Side-chain replacements in a minibinder against heme-binding protein 1

Target sequence: MALISIEDLEGLDDEQVDDDITDRSEPMDEEEQDRMYTHWQAVGRTHQVSVPREMRGPIQEMTRRNQTSEREQVPFSTISRHEKLGEVLYEERVYPPGKWACISKADMLYEQSISNAFMKLMRFICKENSTGRYLGMSIPVVNEITMEDDGTNFRKDVLTAYYLPAEFQARPPEPSDPDIRIIHRDTIRVITRVFYGTTTEETISRQISTLWELLGNSEDVLQDRYMVAVYENPGVPQRRNEIWFIRRGP

Starting binder, 69 residues: SRRERIERLAEEAAREISRLKAAGGDPEEVAAMQIFLFNLMYGYFSGHVTESFAEEKARELIEEARRLR

Folding the sequences together gives this model.
């Protein structure tokens, strides 16, 4: 989705399926992501929308990373995978200590909170930080949810966290936006389960229930706090997400 | 489809911002609108911004660009 300062390419056609059909089993094709991104760049050129000079670097870097298929991932170690009939049901991971840029939003709807948070984080990532430059995208972006006492609804305040790329871990850039805080997180052990499709309060609640059923009552995990890891665009097929349960203790 | 609608709104927003620029709109406001549109569509395509949010904000951007012209 970069407004153009690079290359003008023909956009993708309208073959995209809606959110019901192709989200079921396959990860999104990286070539399709590149086509959509290039299409939006072409739209910008067609309508003579100029890209501000300070955005050229971030746009070029995002385009380069998408084209090379390299994305910086939050580092982790896999502890175990739990499979049945060739399907991975969930896996356990350890995320080492690290620094994250975080912002809390408490809009009326969950999807508004995560969207508003991402818009502010994107400004920080692209320019509104002490280095004045693009920091790079890392995946996943994590939304942290606390349940209301009723066990049915999410608390309105949702924390959205962006992992600072490795080159900035030792000396994190300072956010210009006072709503964004750099938080040092300790080691976290999680149980993760993949799901595809949209991330709404209802969809996430269903996935939380499913993972509880798979684990049963014997696991020592937090029962009122969860994380939703978002890897891909909800508007395209094969939008990968994960539910994370957080193990108690050290 | 919703995808097509969002893309049409983004194209319209881009046109309205261009018209504001051509009409002598404040360069800082024009640049801010362009950056917002880019970030909105990046967030939408990358999965960090929902379809309903993208549609709403694209409509708001169109209206704001027209109002400032």

The modelled site centred on a largely hydrophobic helical face of the target, carrying Ser115, Phe118, Met119 and Met122, with Met55, Ile59 and Trp40 nearby. The three-helix binder met it mainly through its second helix and the following loop. All structures and outcomes here were computed, and none was measured. Each variant was built on and compared with the parent, the best design up to then. Replaced residues are always the binder's, and their contact partners the target's.

1. N39L + T50P. Asn39, in the second helix, lay against Met119 and Met122, while loop residue Thr50 touched Glu111 and hydrogen-bonded to Ser115 through its backbone. The variant was much less likely to bind, by the model, and had no reliable pose. Proline lacks a backbone NH and may have disrupted that bond, though Leu39 could also have contributed.

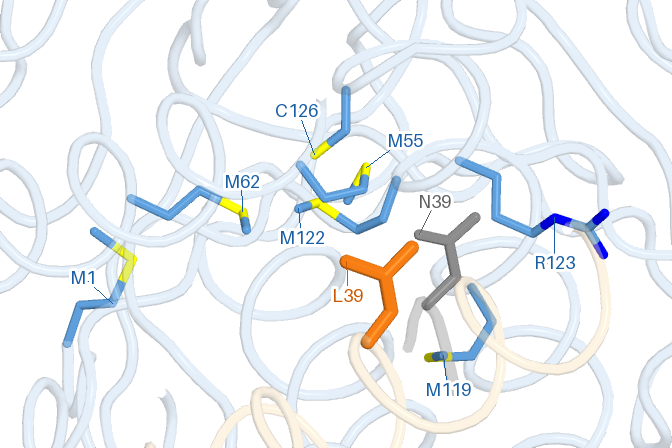
N39L near the target's Met119, Met122 and Arg123, with the old side chain gray, the new one orange and target residues blue. These views use one predicted model apiece and draw its polar contacts as dashes; the text follows the consensus of the predictions, so the two can differ.

2. E4Y + T50D. Glu4, in the first helix, sat near the like-charged Asp14, and Thr50 lay against Glu111. This pair was expected to hurt badly. No convincing complex emerged; possibly Asp50 brought a negative charge too close to Glu111, outweighing any relief at position 4.

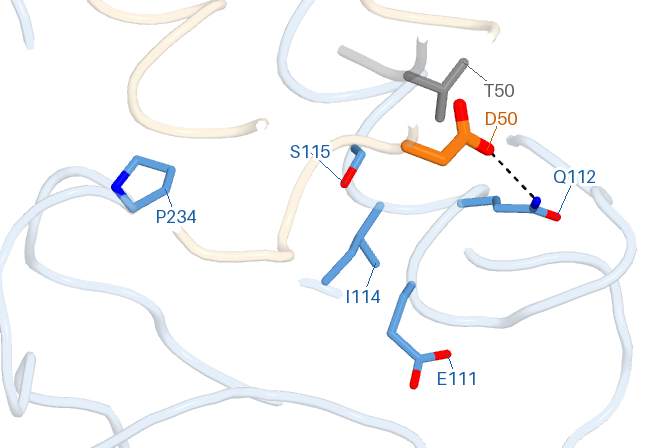
T50D with the target's Glu111, Ile114 and Ser115.

3. N39I + F45R. Asn39 touched Met119 and Met122, and Phe45, late in the second helix, rested on Met36 and Trp40. The variant was predicted to bind better and became the parent. Ile39 kept both methionines and added Arg123, whereas Arg45 only grazed Asn233 and Arg239. The binder shifted, losing first-helix contacts with Met36, Trp40 and Val43, while its Gln34 gained Pro52. A nonpolar side chain plausibly suited the methionines better than an amide, but neither replacement was tested alone.

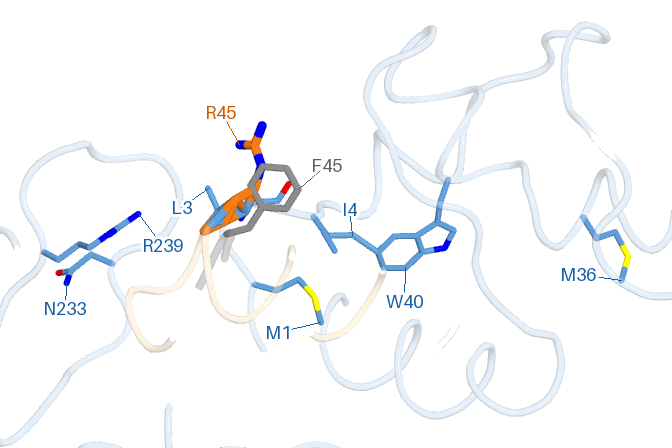
F45R with the target's Met36, Trp40, Asn233 and Arg239.

4. E11Y + Y42Q. Glu11, in the first helix, brushed His47. Tyr42, in the second, packed against Met62, Phe118 and Met122 and hydrogen-bonded to Glu232. Predicted binding was about unchanged, so the parent stayed. Tyr11 found no lasting partner, while Gln42 kept Met62 and hydrogen-bonded to Asn66 in a shifted pose. That bond may have offset the lost aromatic packing.

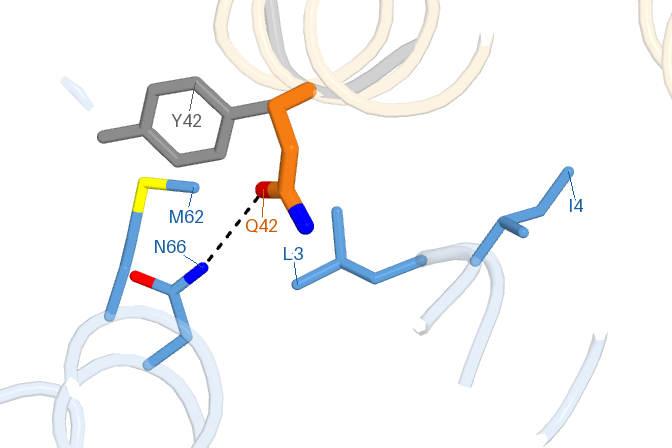
Y42Q near the target's Met62 and Asn66, with the old binder overlaid on the new pose.

5. H48Q + V49I. In the loop, His48 contacted Phe118, Val141 and Val230, and Val49 contacted Ser115 and Phe118. The model rated this variant less likely to bind. Yet both positions kept their partners as the pose shifted, Gln48 added a hydrogen bond to the Val230 backbone, and Ile49 reached Met119. The contacts did not explain the decline.

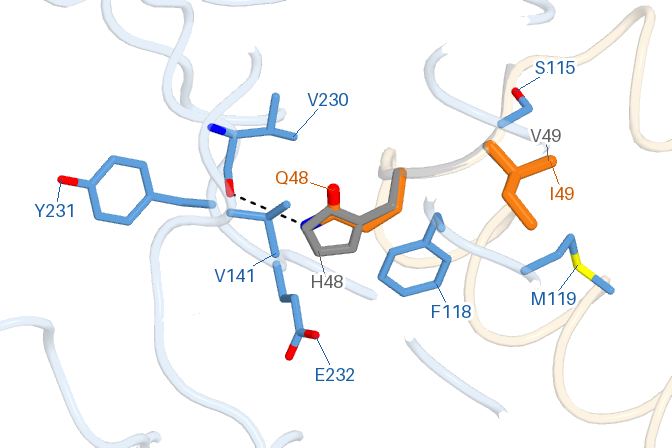
H48Q + V49I among the target's Ser115, Phe118, Met119, Val141 and Val230.

6. L37I + G43I. Both sat in the second helix, where Leu37 had no persistent target contact and Gly43 just reached Phe118. Predicted binding was far worse, with no dependable pose. A branched side chain in place of glycine may have crowded Phe118 or the binder's own core, though the effect of Ile37 could not be separated out.

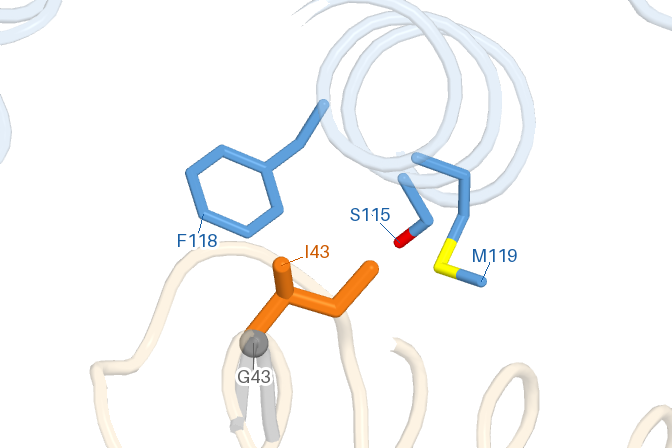
G43I near the target's Ser115, Phe118 and Met119, with the variant overlaid on the parent's pose.

7. E7M + V49H. Glu7, in the first helix, had no regular partner, whereas Val49 nestled against Ser115 and Phe118. These replacements were expected to hurt greatly, and the model could not place the binder with confidence. Histidine was the likelier cause, since its larger, polar ring may have fitted poorly where valine had been.

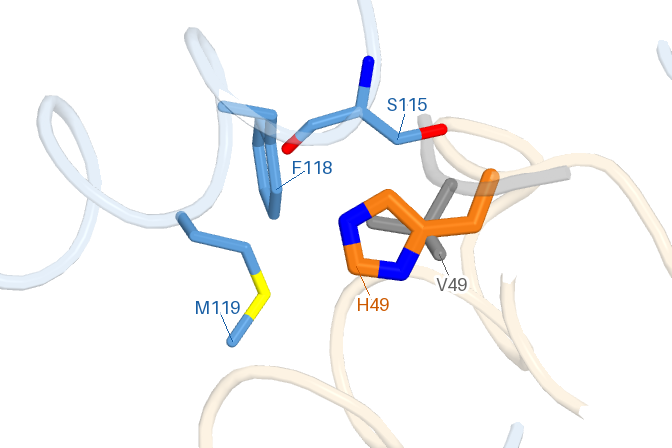
V49H beside the target's Ser115, Phe118 and Met119, with the variant superposed on the parent's pose.

8. A14S + I39V. Ala14, in the first helix, lightly touched the target's Val49, and Ile39 spanned Met119, Met122 and Arg123. The result was predicted to bind worse. The pose moved, and Ser14 hydrogen-bonded to the Gln48 backbone, but Val39 no longer reached Arg123. Being one carbon shorter, valine probably filled this patch less completely.

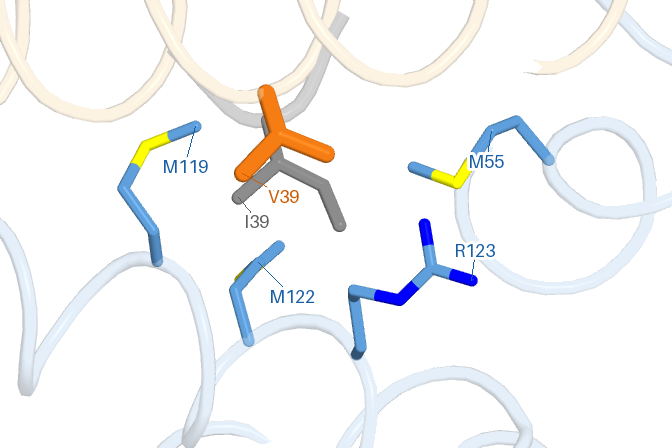
I39V with the target's Met119, Met122 and Arg123.

9. I39A + H48K. Ile39 covered the two methionines and Arg123, while His48 lay on Phe118, Val141 and Val230. By the model, binding became far less likely, and no trustworthy pose remained. Either replacement could have been responsible: alanine removed most of a packing side chain, and lysine brought charge to a nonpolar patch.

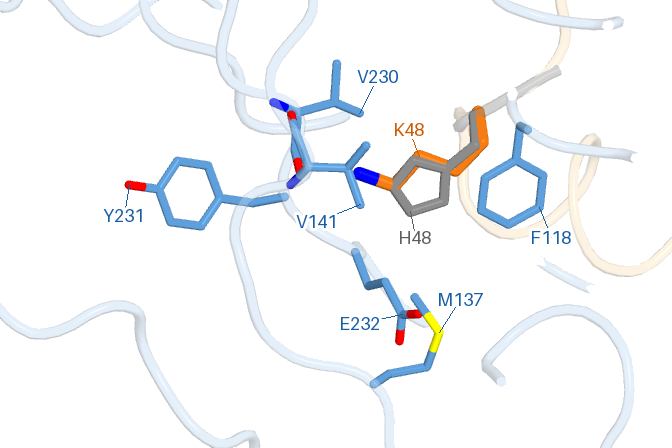
H48K near the target's Phe118, Val141 and Val230, with the variant laid over the parent's pose.

10. A14S + S46T. Ala14 grazed the target's Val49, and Ser46, at the end of the second helix, contacted Glu232. The pair was expected to help, and this variant became the parent. In the shifted pose Ser14 had no steady partner, Thr46 only skimmed Trp40, Pro234 and Gly235, and the binder's Tyr44 lost a backbone hydrogen bond to Arg239. These contacts offered no clear explanation. Since A14S had also appeared in variant 8, the contrast pointed toward Thr46 helping, Val39 hurting, or both.

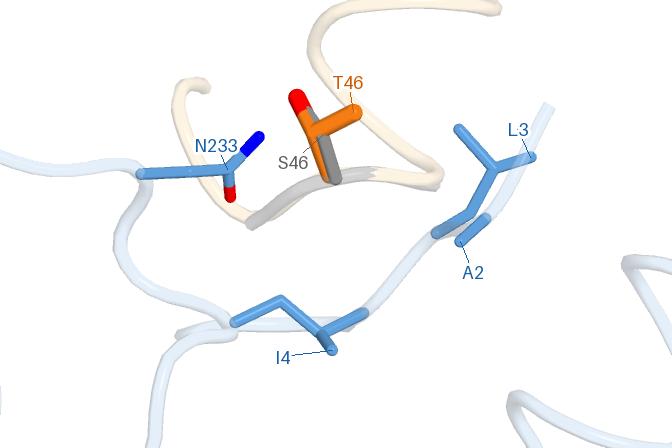
S46T near the target's Leu3, Ile4 and Asn233, with the old binder overlaid on the new pose.

11. I35M + F36W. These second-helix neighbours touched different patches, Ile35 lying on Glu54 and Met55, and Phe36 on Met119 and Arg123. The variant was predicted to bind much worse and lacked a credible pose. Both replacements were still hydrophobic, so shape may have been the trouble, with tryptophan too bulky or methionine too flexible.

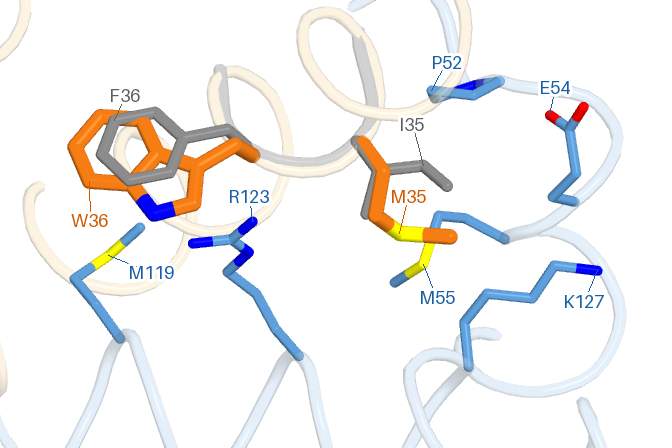
I35M + F36W near the target's Glu54, Met55, Met119 and Arg123, with the variant superposed on the parent's pose.

12. Y42Q + E51D. Tyr42 now leaned on Phe118, and Glu51, in the third helix, had no stable target contact. The model judged binding much less likely and settled on no reliable complex. Because Y42Q had been tolerated in variant 4, Asp51 was a suspect, perhaps through its weaker helix preference. However, the parent had changed since then, and Tyr42 may have mattered more in this pose.

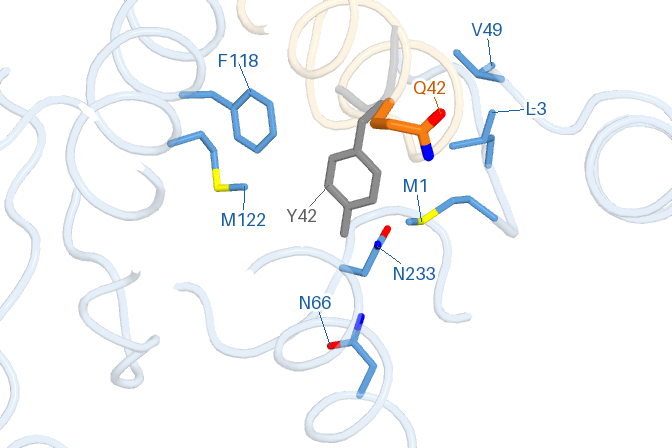
Y42Q near the target's Asn66, Phe118 and Met122, with the variant overlaid on the parent's pose.

13. F38M + F53A. Phe38, in the second helix, packed against Val51, Pro52, Met55 and Ile59. Phe53, in the third, covered Ser115, Asn116 and Met119. Replacing both was expected to hurt severely. The binder adopted a different pose, with Met38 on Met55, Pro58, Ile59 and Met62, and Ala53 making no lasting contact. The two rings had probably anchored separate parts of the site, though their shares of the loss were unknown.

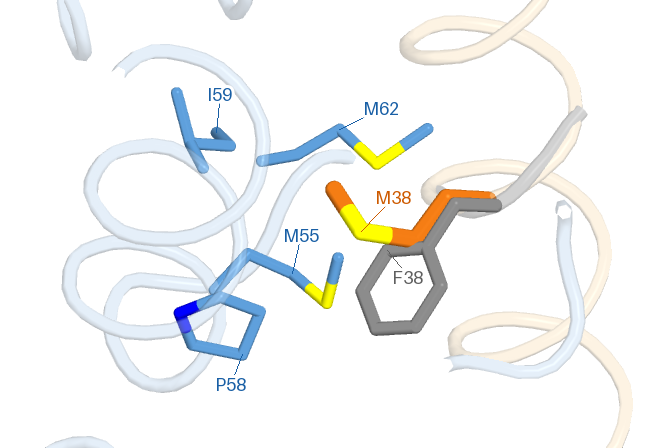
F38M with the target's Met55, Pro58, Ile59 and Met62, the old binder laid over the new pose.

14. R3K + V49I. Arg3, in the first helix, touched His39, and Val49 sat against Ser115, Phe118 and Met119. Predicted binding was worse. Lys3 lost its contact, while Ile49 kept the same partners in a shifted pose and the binder's Thr50 gained a hydrogen bond to Ser115. Both variants containing V49I had now declined, suggesting that the extra carbon fitted poorly, although it never appeared alone.

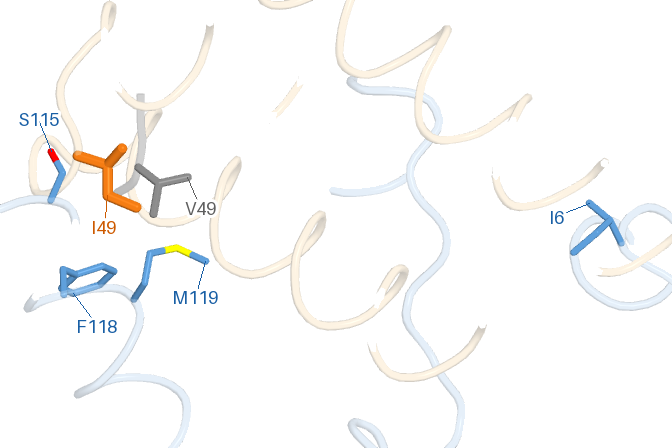
V49I beside the target's Ser115, Phe118 and Met119.

15. R3H + V49A. The parent again offered Arg3 against His39, and Val49 against Ser115, Phe118 and Met119. This variant was far less likely to bind, by the model. His3 had no steady partner, Ala49 barely reached Ser115, and the binder's Phe38 lost Met55 as the pose moved. Alanine probably left a gap over Phe118 and Met119, and the lost arginine contact may have added to the cost.

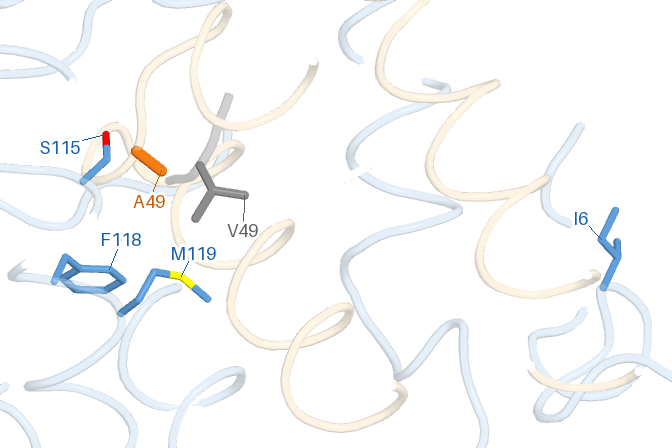
V49A beside the target's Ser115, Phe118 and Met119.

The best design overall was variant 10, carrying A14S + N39I + F45R + S46T. It was predicted to bind far better than the starting binder, with a confidently modelled interface.

Final binder: SRRERIERLAEEASREISRLKAAGGDPEEVAAMQIFLFILMYGYRTGHVTESFAEEKARELIEEARRLR

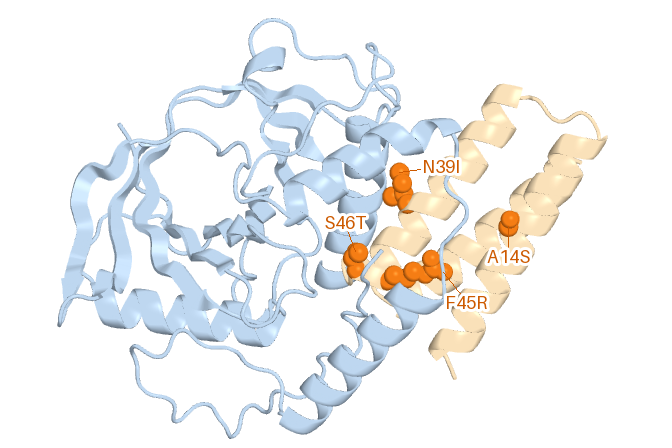
The whole final complex, with the target pale blue, the binder pale orange and side chains that differ from the start as orange spheres.

For this target, the predictions favored closely fitted nonpolar side chains around its Phe118, Met119 and Met122. On the binder, that meant isoleucine at 39 rather than something shorter, flanked by Phe36 and Leu40, and valine at 49, where larger, smaller and polar alternatives all came in poorer variants. The binder's Ile35 and Phe38 covered the target's Met55 patch, and its Phe53 lay over Ser115, Asn116 and Met119. Binder residues Tyr42 and His48 met Phe118, Thr50 supplied the backbone hydrogen bond to Ser115, and Arg3 and Arg45 touched His39 and Trp40 at the edge.

The predictions argued against proline or an acid at binder position 50, bulk at 43, lysine at 48, tryptophan at 36 and giving up the rings at 38 and 53. Every replacement was tested with a partner, so these preferences remained inferences. Extra hydrogen bonds did not reliably improve predicted binding, and preserving the fit of the hydrophobic centre looked like the better guide.